# Reading a minibinder's interface with filamentous hemagglutinin

The starting design is a helical minibinder of 93 residues, modelled against filamentous hemagglutinin from Gammaproteobacteria.

The target sequence, possibly a single domain of that protein: MINKVSGEISAYNSATYPKLKHDLAKQNLHNIASQDSRLAAAIKGDNGKVNFGIGNGSREEADRLGKIWVGDGARPISDGTGLVSADGTRVYRFPKEKPNTPAEFTNTGVQANFEILKDGKRVSNGHMDVTK

The starting binder: NDDDDNSPEGKKVLRMAARDEKRFDNIYRGMFSKATTSMVIIKTGSGSEAKEAEKELKALLSQVRKMRKEPKKYANLMNQFLNYLEKLIEDFL

Predicted structure:
Amino acid sequence: MINKVSGEISAYNSATYPKLKHDLAKQNLHNIASQDSRLAAAIKGDNGKVNFGIGNGSREEADRLGKIWVGDGARPISDGTGLVSADGTRVYRFPKEKPNTPAEFTNTGVQANFEILKDGKRVSNGHMDVTK
Amino acid sequence: NDDDDNSPEGKKVLRMAARDEKRFDNIYRGMFSKATTSMVIIKTGSGSEAKEAEKELKALLSQVRKMRKEPKKYANLMNQFLNYLEKLIEDFL
């Protein structure tokens, strides 16, 4: 009767695991947000817009926040433009000239990005203006 | 409307992240499923089935403990999940 028990457990896990994953992900994002107001803004978002501003900082500050954003175990993007979290849900992109980014998202024309990804889609992209 | 969104490199990053997210999910869904399956068999199985399931659950606990000794190797979410799973198994045993 292992197949019957396995089917019942599979149904239980299919209902339970997504909720557990969601709850733990929420706790993790809360911990990240508590460390800096710009990271909190990146998590809060802006009325469901994919692209929005989260504030400003130096290149050194952007890189420090970027390491917090992606966490330990992050892997470099092959072109050297940023880092991807080990679980594939957050991306930090290093400061870069943004000539085509609309002015409502940038004051300096140089930005770093704090992204949330789901199922290969960018669902949130916080833009941090970089000074110095 | 980020310049990086439309580049080949930007699309490659999205595919890389999706693969990593799926791999993460398969690993931790599998570990959770193994834990819950073992727990049910321990409660409802024959004596020999229950003892084998208990050995499997203890082996999973040992694996989780080994992974937790390397917290910098894993994302914070992964470490939180490992902590949850360790406590779940310990409380059951």

The binder's first and third helices lie against a helical face of the target. Binder Phe32 sits among target Asn13, Thr16, Tyr17 and Leu20, while binder Leu77, Phe81 and Tyr84 cover the patch around target Leu20 and Leu24. Binder Asp20 and Asp25 form salt bridges with target Arg75 and Lys21, and an acidic N-terminal loop reaches further basic residues.

Every structure and binding effect described here is computed, not measured. Each variant is built on, and compared with, the best design so far, called the reference.

## Variant 1: D25E, Y28Q and Y84F

Besides its salt bridge, binder Asp25 hydrogen-bonds to target Tyr17. Binder Tyr28 touches that same ring, and Tyr84 rests on target Leu20. Mutating all three is predicted to leave binding about the same, so the reference stays.

Glu25 loses the hydrogen bond but keeps the salt bridge, and Gln28 and Phe84 retain their partners. The hydroxyl at position 84 looks dispensable.

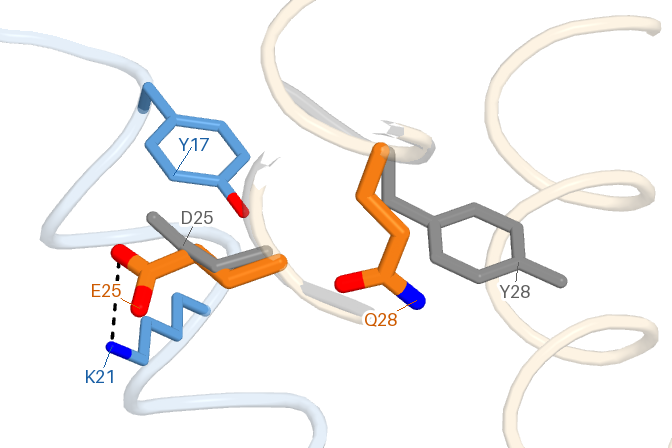
D25E and Y28Q beside target Tyr17 and Lys21, with old side chains gray, new ones orange and target residues blue. These views use one predicted model apiece and draw its polar contacts as dashes; the text goes by what most predictions agree on, which may be fewer bonds.

## Variant 2: A17L, A75M and Y84V

Binder Ala17 lies against target Gly88, Ala75 grazes target loops, and Tyr84 covers target Leu20. This combination is expected to hurt binding badly and is dropped.

Leu17 reaches target Val84 and Leu117, Met75 meets target Ala86, and Val84 of the binder still touches target Leu20. Short, branched valine may cover that leucine poorly or weaken the helix, but no mutation is isolated.

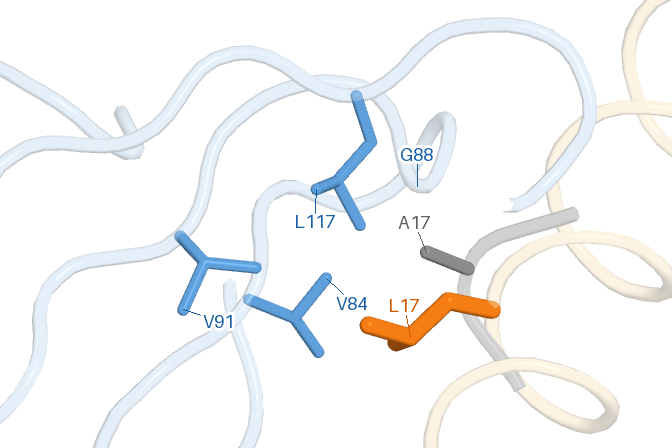
A17L among target Val84, Gly88, Val91 and Leu117.

## Variant 3: D2E

Binder Asp2 pairs with target Lys98 and hydrogen-bonds to target Asn125, but sits near the target's negative Glu115. Lengthening it is predicted to boost binding, and this becomes the reference.

Glu2 only brushes the target, while binder Glu21 gains a salt bridge to target Lys21. Relief of charge repulsion may contribute, though the contacts offer no clear explanation.

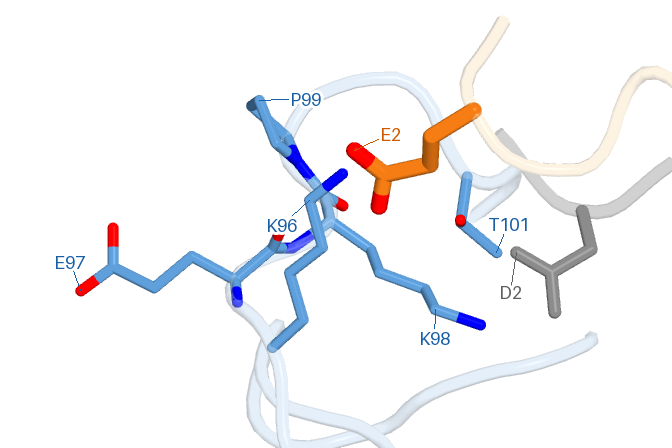
D2E near target Lys96 and Lys98, with the old binder laid onto the new pose.

## Variant 4: A17L, T36S and K72Q

Binder Ala17 touches target Gly88, Thr36 hydrogen-bonds to target Asn13, and Lys72 skims target Asp72. Together, the mutations are predicted to diminish binding sharply, and none is kept.

The binder cannot be placed reliably, so there are no trustworthy contacts to explain the result.

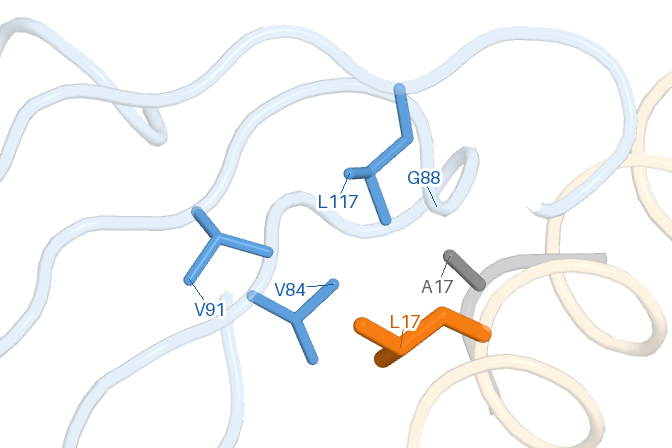
A17L with target Val84, Gly88, Val91 and Leu117.

## Variant 5: L14R

In the first helix, binder Leu14 leans on target Leu117 and Lys121. Arginine is expected to make little difference to binding, and leucine stays.

The binder shifts and Arg14 meets target Gly120. Contacts gained and lost along the helix may cancel out.

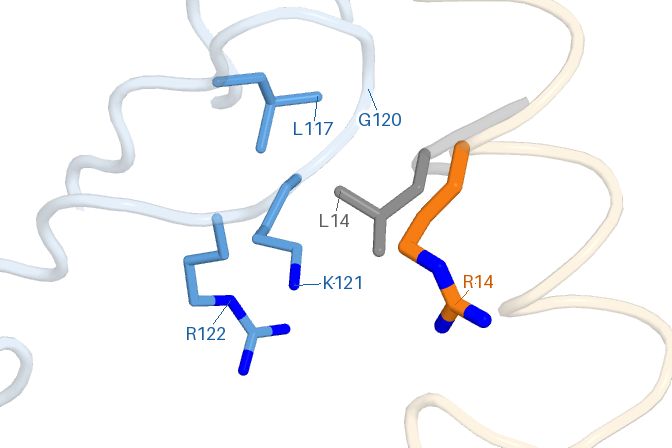
L14R beside target Leu117, Gly120, Lys121 and Arg122.

## Variant 6: M16I, N76R and Y84Q

Binder Met16 nestles against target Arg75, Pro76, Ile77 and Val84. Binder Asn76 makes only glancing contact, and Tyr84 sits on target Leu20. The variant is predicted to diminish binding and is set aside.

Ile16 largely withdraws, Arg76 reaches target Asn31, and polar Gln84 stays against target Leu20, which loses its contact with binder Phe32. Poorer hydrophobic packing at either 16 or 84 could be responsible.

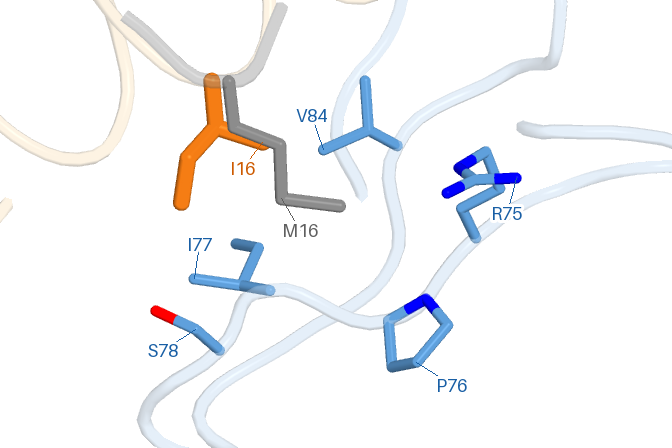
M16I near target Arg75, Pro76, Ile77 and Val84.

## Variant 7: F24T

Binder Phe24 spans target Lys21 and Asp87. Predicted binding holds about steady with threonine, and the reference is unchanged.

Thr24 keeps only the Asp87 contact, but the binder moves, and its Glu21 gains hydrogen bonds to the target backbone at Asp87 and Asp119. These may offset the missing ring.

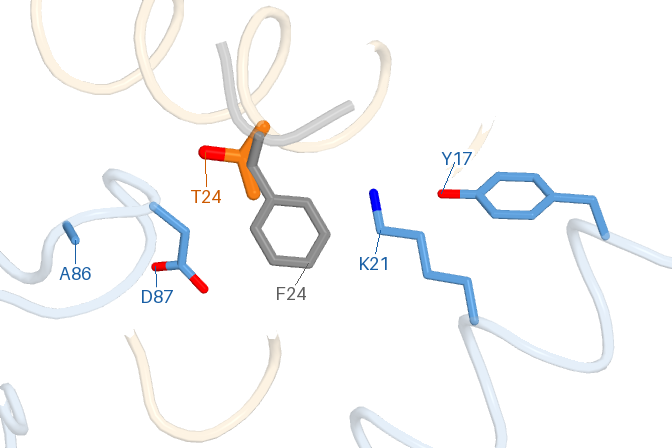
F24T among target Tyr17, Lys21, Ala86 and Asp87.

## Variant 8: E2D, F24T and Q80L

Binder Glu2 hovers near target Lys98, Phe24 touches target Lys21 and Asp87, and Gln80 meets target Asn28. This set is expected to help binding, and all three mutations carry forward.

Asp2 regains its salt bridge, Thr24 touches Asp87, and Leu80 lies across target Gln27 and Asn28. Since F24T alone is neutral and E2D undoes an earlier gain, helix-friendly leucine is a plausible contributor, although it is not tested alone.

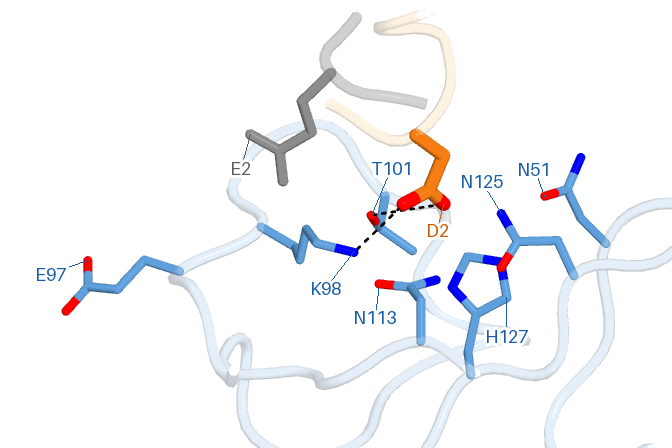
E2D with target Lys98, Thr101 and Asn125.

## Variant 9: Y28M

Binder Tyr28 rests against target Tyr17 and Lys21. Methionine here is predicted to boost binding, giving a new reference.

Met28 keeps both partners, while binder Phe32 adds target Tyr12 and binder Ala75 adds target Ala86. A flexible hydrophobic chain may let its neighbours settle closer than a rigid ring does.

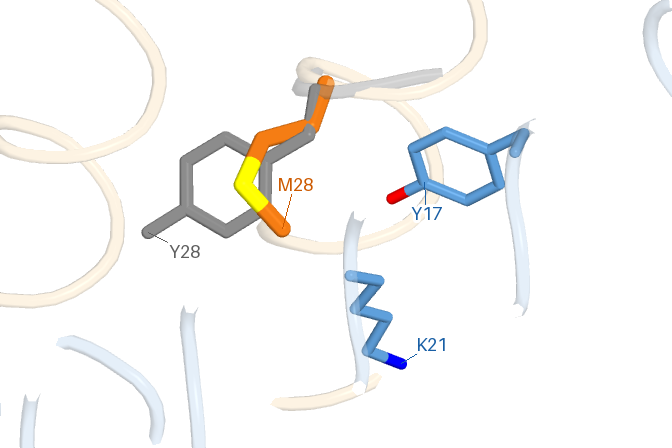
Y28M against target Tyr17 and Lys21.

## Variant 10: K12A, A17L and V40A

Binder Lys12 has no consistent partner, Ala17 faces target Gly88, and Val40 touches target Ile9. No real change in binding is expected, so the reference stands.

Ala12 remains unengaged, Ala40 still reaches Ile9, and Leu17 adds target Val84 and Leu117 as binder Leu14 lets go of the latter. Leucine apparently can fit at 17, perhaps by trading contacts with a neighbour.

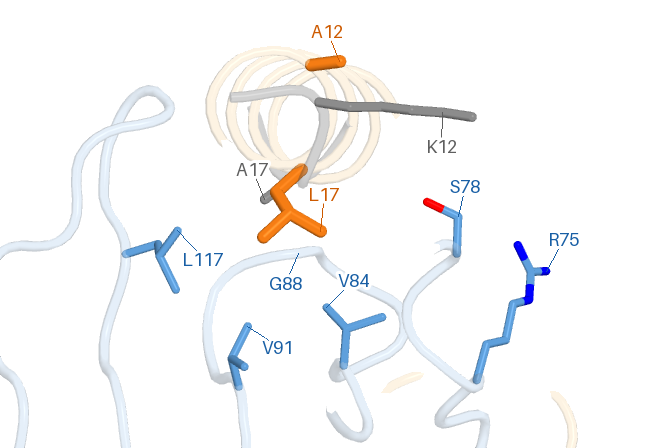
A17L and K12A with target Arg75, Ser78, Val84 and Leu117.

## Variant 11: D5E

Binder Asp5, in the N-terminal loop, only grazes target Arg122. The mutation is predicted to be neutral for binding and is not kept.

Glu5 is just as loosely engaged, so the extra reach seems to add nothing.

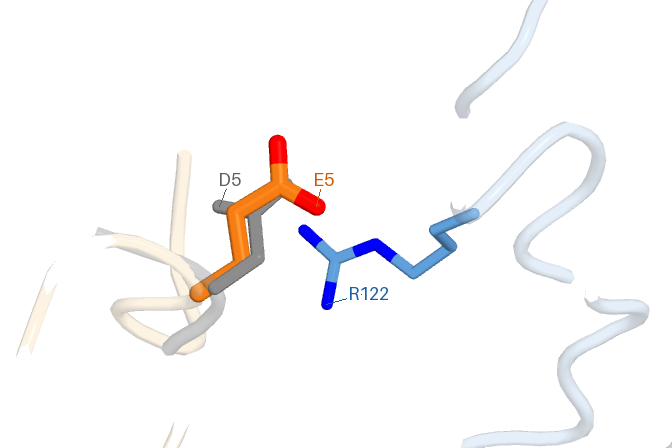
D5E near target Arg122.

## Variant 12: Y84M

Binder Tyr84 covers target Leu20 from the third helix. With methionine, expected binding is about the same, and tyrosine stays.

Met84 maintains that contact, though binder Phe81 loses its own with Leu20. A sizeable hydrophobic side chain seems sufficient, aromatic or not.

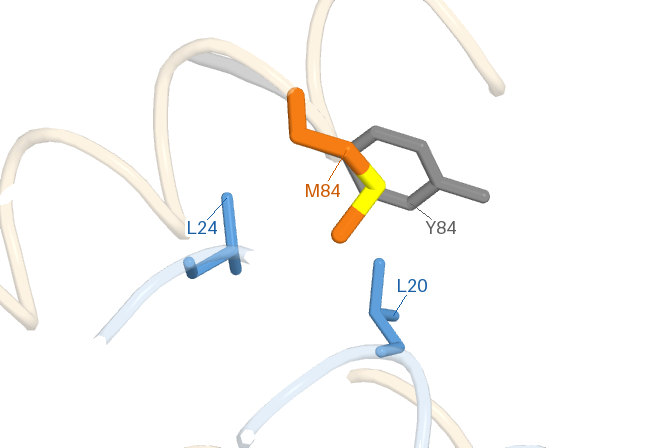
Y84M beside target Leu20 and Leu24.

## Variant 13: M16R, A17L and F81I

Binder Met16 now only skims target Arg75, Ala17 meets target Gly88, and Phe81 bridges target Leu20 and Leu24. These mutations are expected to hurt binding and are discarded.

Arg16 hardly engages, Leu17 again adds target Val84 and Leu117, and Ile81 reaches only Leu24. Because variant 10 tolerates Leu17, suspicion falls on the lost ring or on the positive charge introduced near target Arg75.

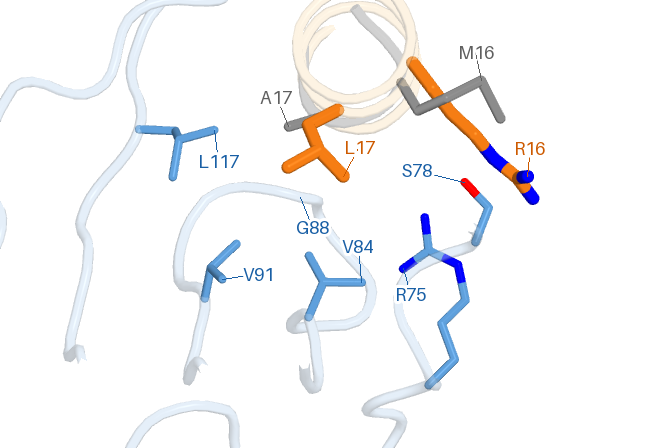
A17L and M16R with target Arg75, Ser78, Val84 and Leu117.

## Variant 14: D20E

Binder Asp20 forms a salt bridge with target Arg75. Glutamate leaves predicted binding essentially unchanged, and the reference remains.

The bridge survives, suggesting that either acid can reach this flexible partner.

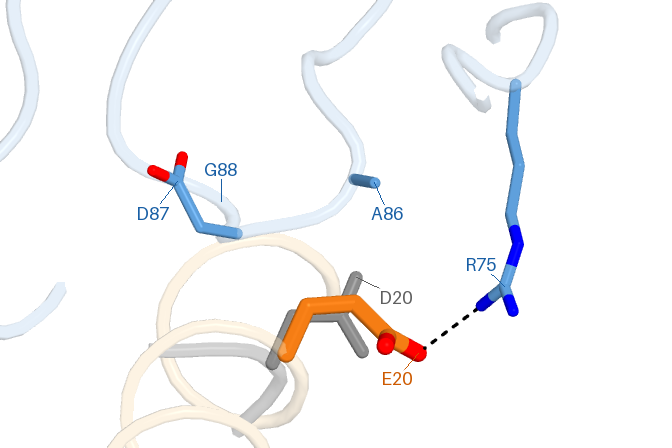
D20E near target Arg75, Ala86, Asp87 and Gly88.

## Variant 15: D20Y, T24Y and L77Y

Binder Asp20 pairs with target Arg75, Thr24 touches target Asp87, and Leu77 sits on target Leu24 and Ala25. The three tyrosines are predicted to diminish binding and are not retained.

Each ring touches more of the target, but the salt bridge disappears and binder Arg23 ends up near target Arg75. Binder Met28 also loses target Lys21. Added bulk probably fails to repay the poorer charge pairing and disturbed packing.

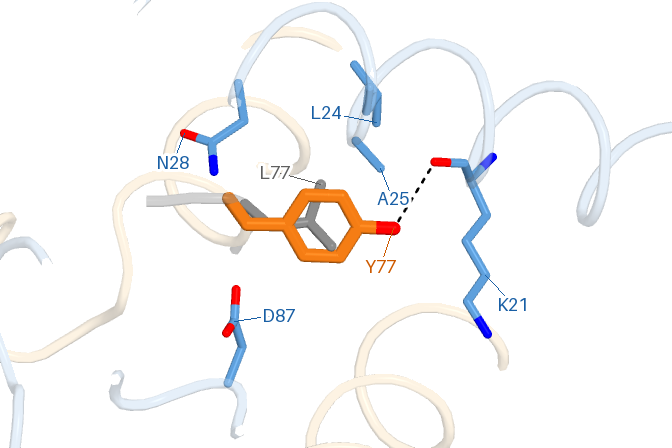
L77Y among target Lys21, Leu24, Ala25, Asn28 and Asp87.

## Variant 16: D2V, L80Q and F81A

In the reference, binder Asp2 hydrogen-bonds with target Arg122 and Asn125, Leu80 touches target Gln27 and Asn28, and Phe81 covers target Leu20 and Leu24. Replacing them is expected to hurt binding severely, so all three stay.

Val2 finds no lasting partner, Gln80 touches Leu24 and hydrogen-bonds to Asn28, and Ala81 scarcely reaches the leucines. A hydrophobic gap is a likely cause, though the other mutations may share the blame.

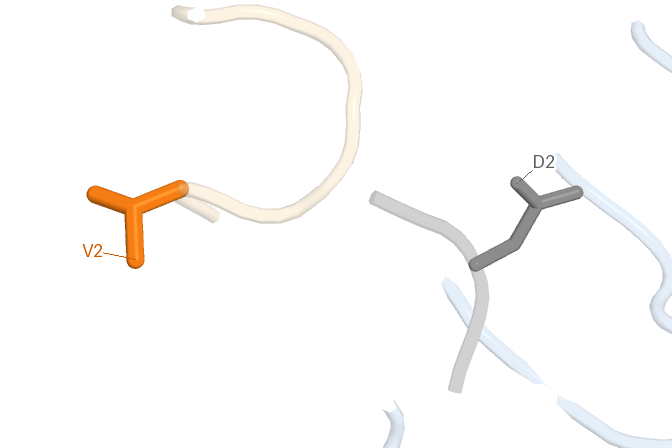
D2V with the old binder laid onto the new pose and no target residue close enough to draw.

## Variant 17: A75R, L77F and Y84D

Binder Ala75 touches target Ala86 and Asp87, Leu77 meets target Leu24 and Ala25, and Tyr84 covers target Leu20. The combination is predicted to diminish binding, leaving the reference in place.

Arg75 turns to target Asp72, Phe77 adds target Asp87, and Asp84 nearly loses touch with Leu20. A short, charged side chain plausibly suits that greasy patch poorly, but its effect is not isolated.

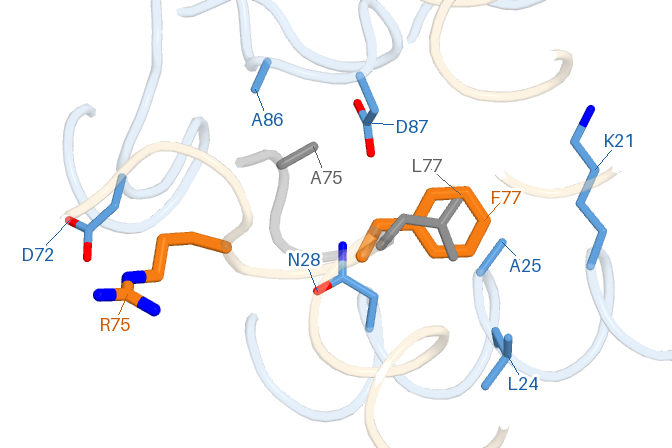
L77F and A75R with target Leu24, Ala25, Asp72 and Asp87.

## The resulting design

The best design is variant 9, which differs from the start by F24T, Y28M and Q80L and is predicted to bind far better.

Its sequence: NDDDDNSPEGKKVLRMAARDEKRTDNIMRGMFSKATTSMVIIKTGSGSEAKEAEKELKALLSQVRKMRKEPKKYANLMNLFLNYLEKLIEDFL

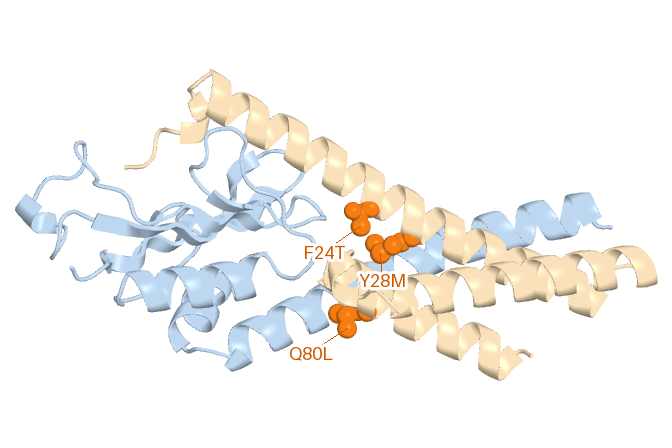
The final complex, with the target pale blue, the binder pale orange and side chains that differ from the start as orange spheres.

## What this target wants

The predictions favor hydrophobic cover over target Tyr17, Leu20 and Leu24, supplied by binder Met28, Phe32, Leu77, Phe81 and Tyr84, with Leu80 alongside. The preference for methionine over tyrosine at 28 rests on a single mutation. Position 84 accepts tyrosine, phenylalanine or methionine.

Around that core, the favored models keep acids at binder positions 20 and 25, facing target Arg75 and Lys21, and hydroxyls at 33 and 36 for target Asn13. Position 24 needs no ring.

The predictions argue against shrinking Phe81, putting small or strongly polar residues at 84, and trading the acid at 20 for bulk. Those cautions are inferences from combined mutations, but they come with a general lesson: touching more of this target does not by itself improve predicted binding.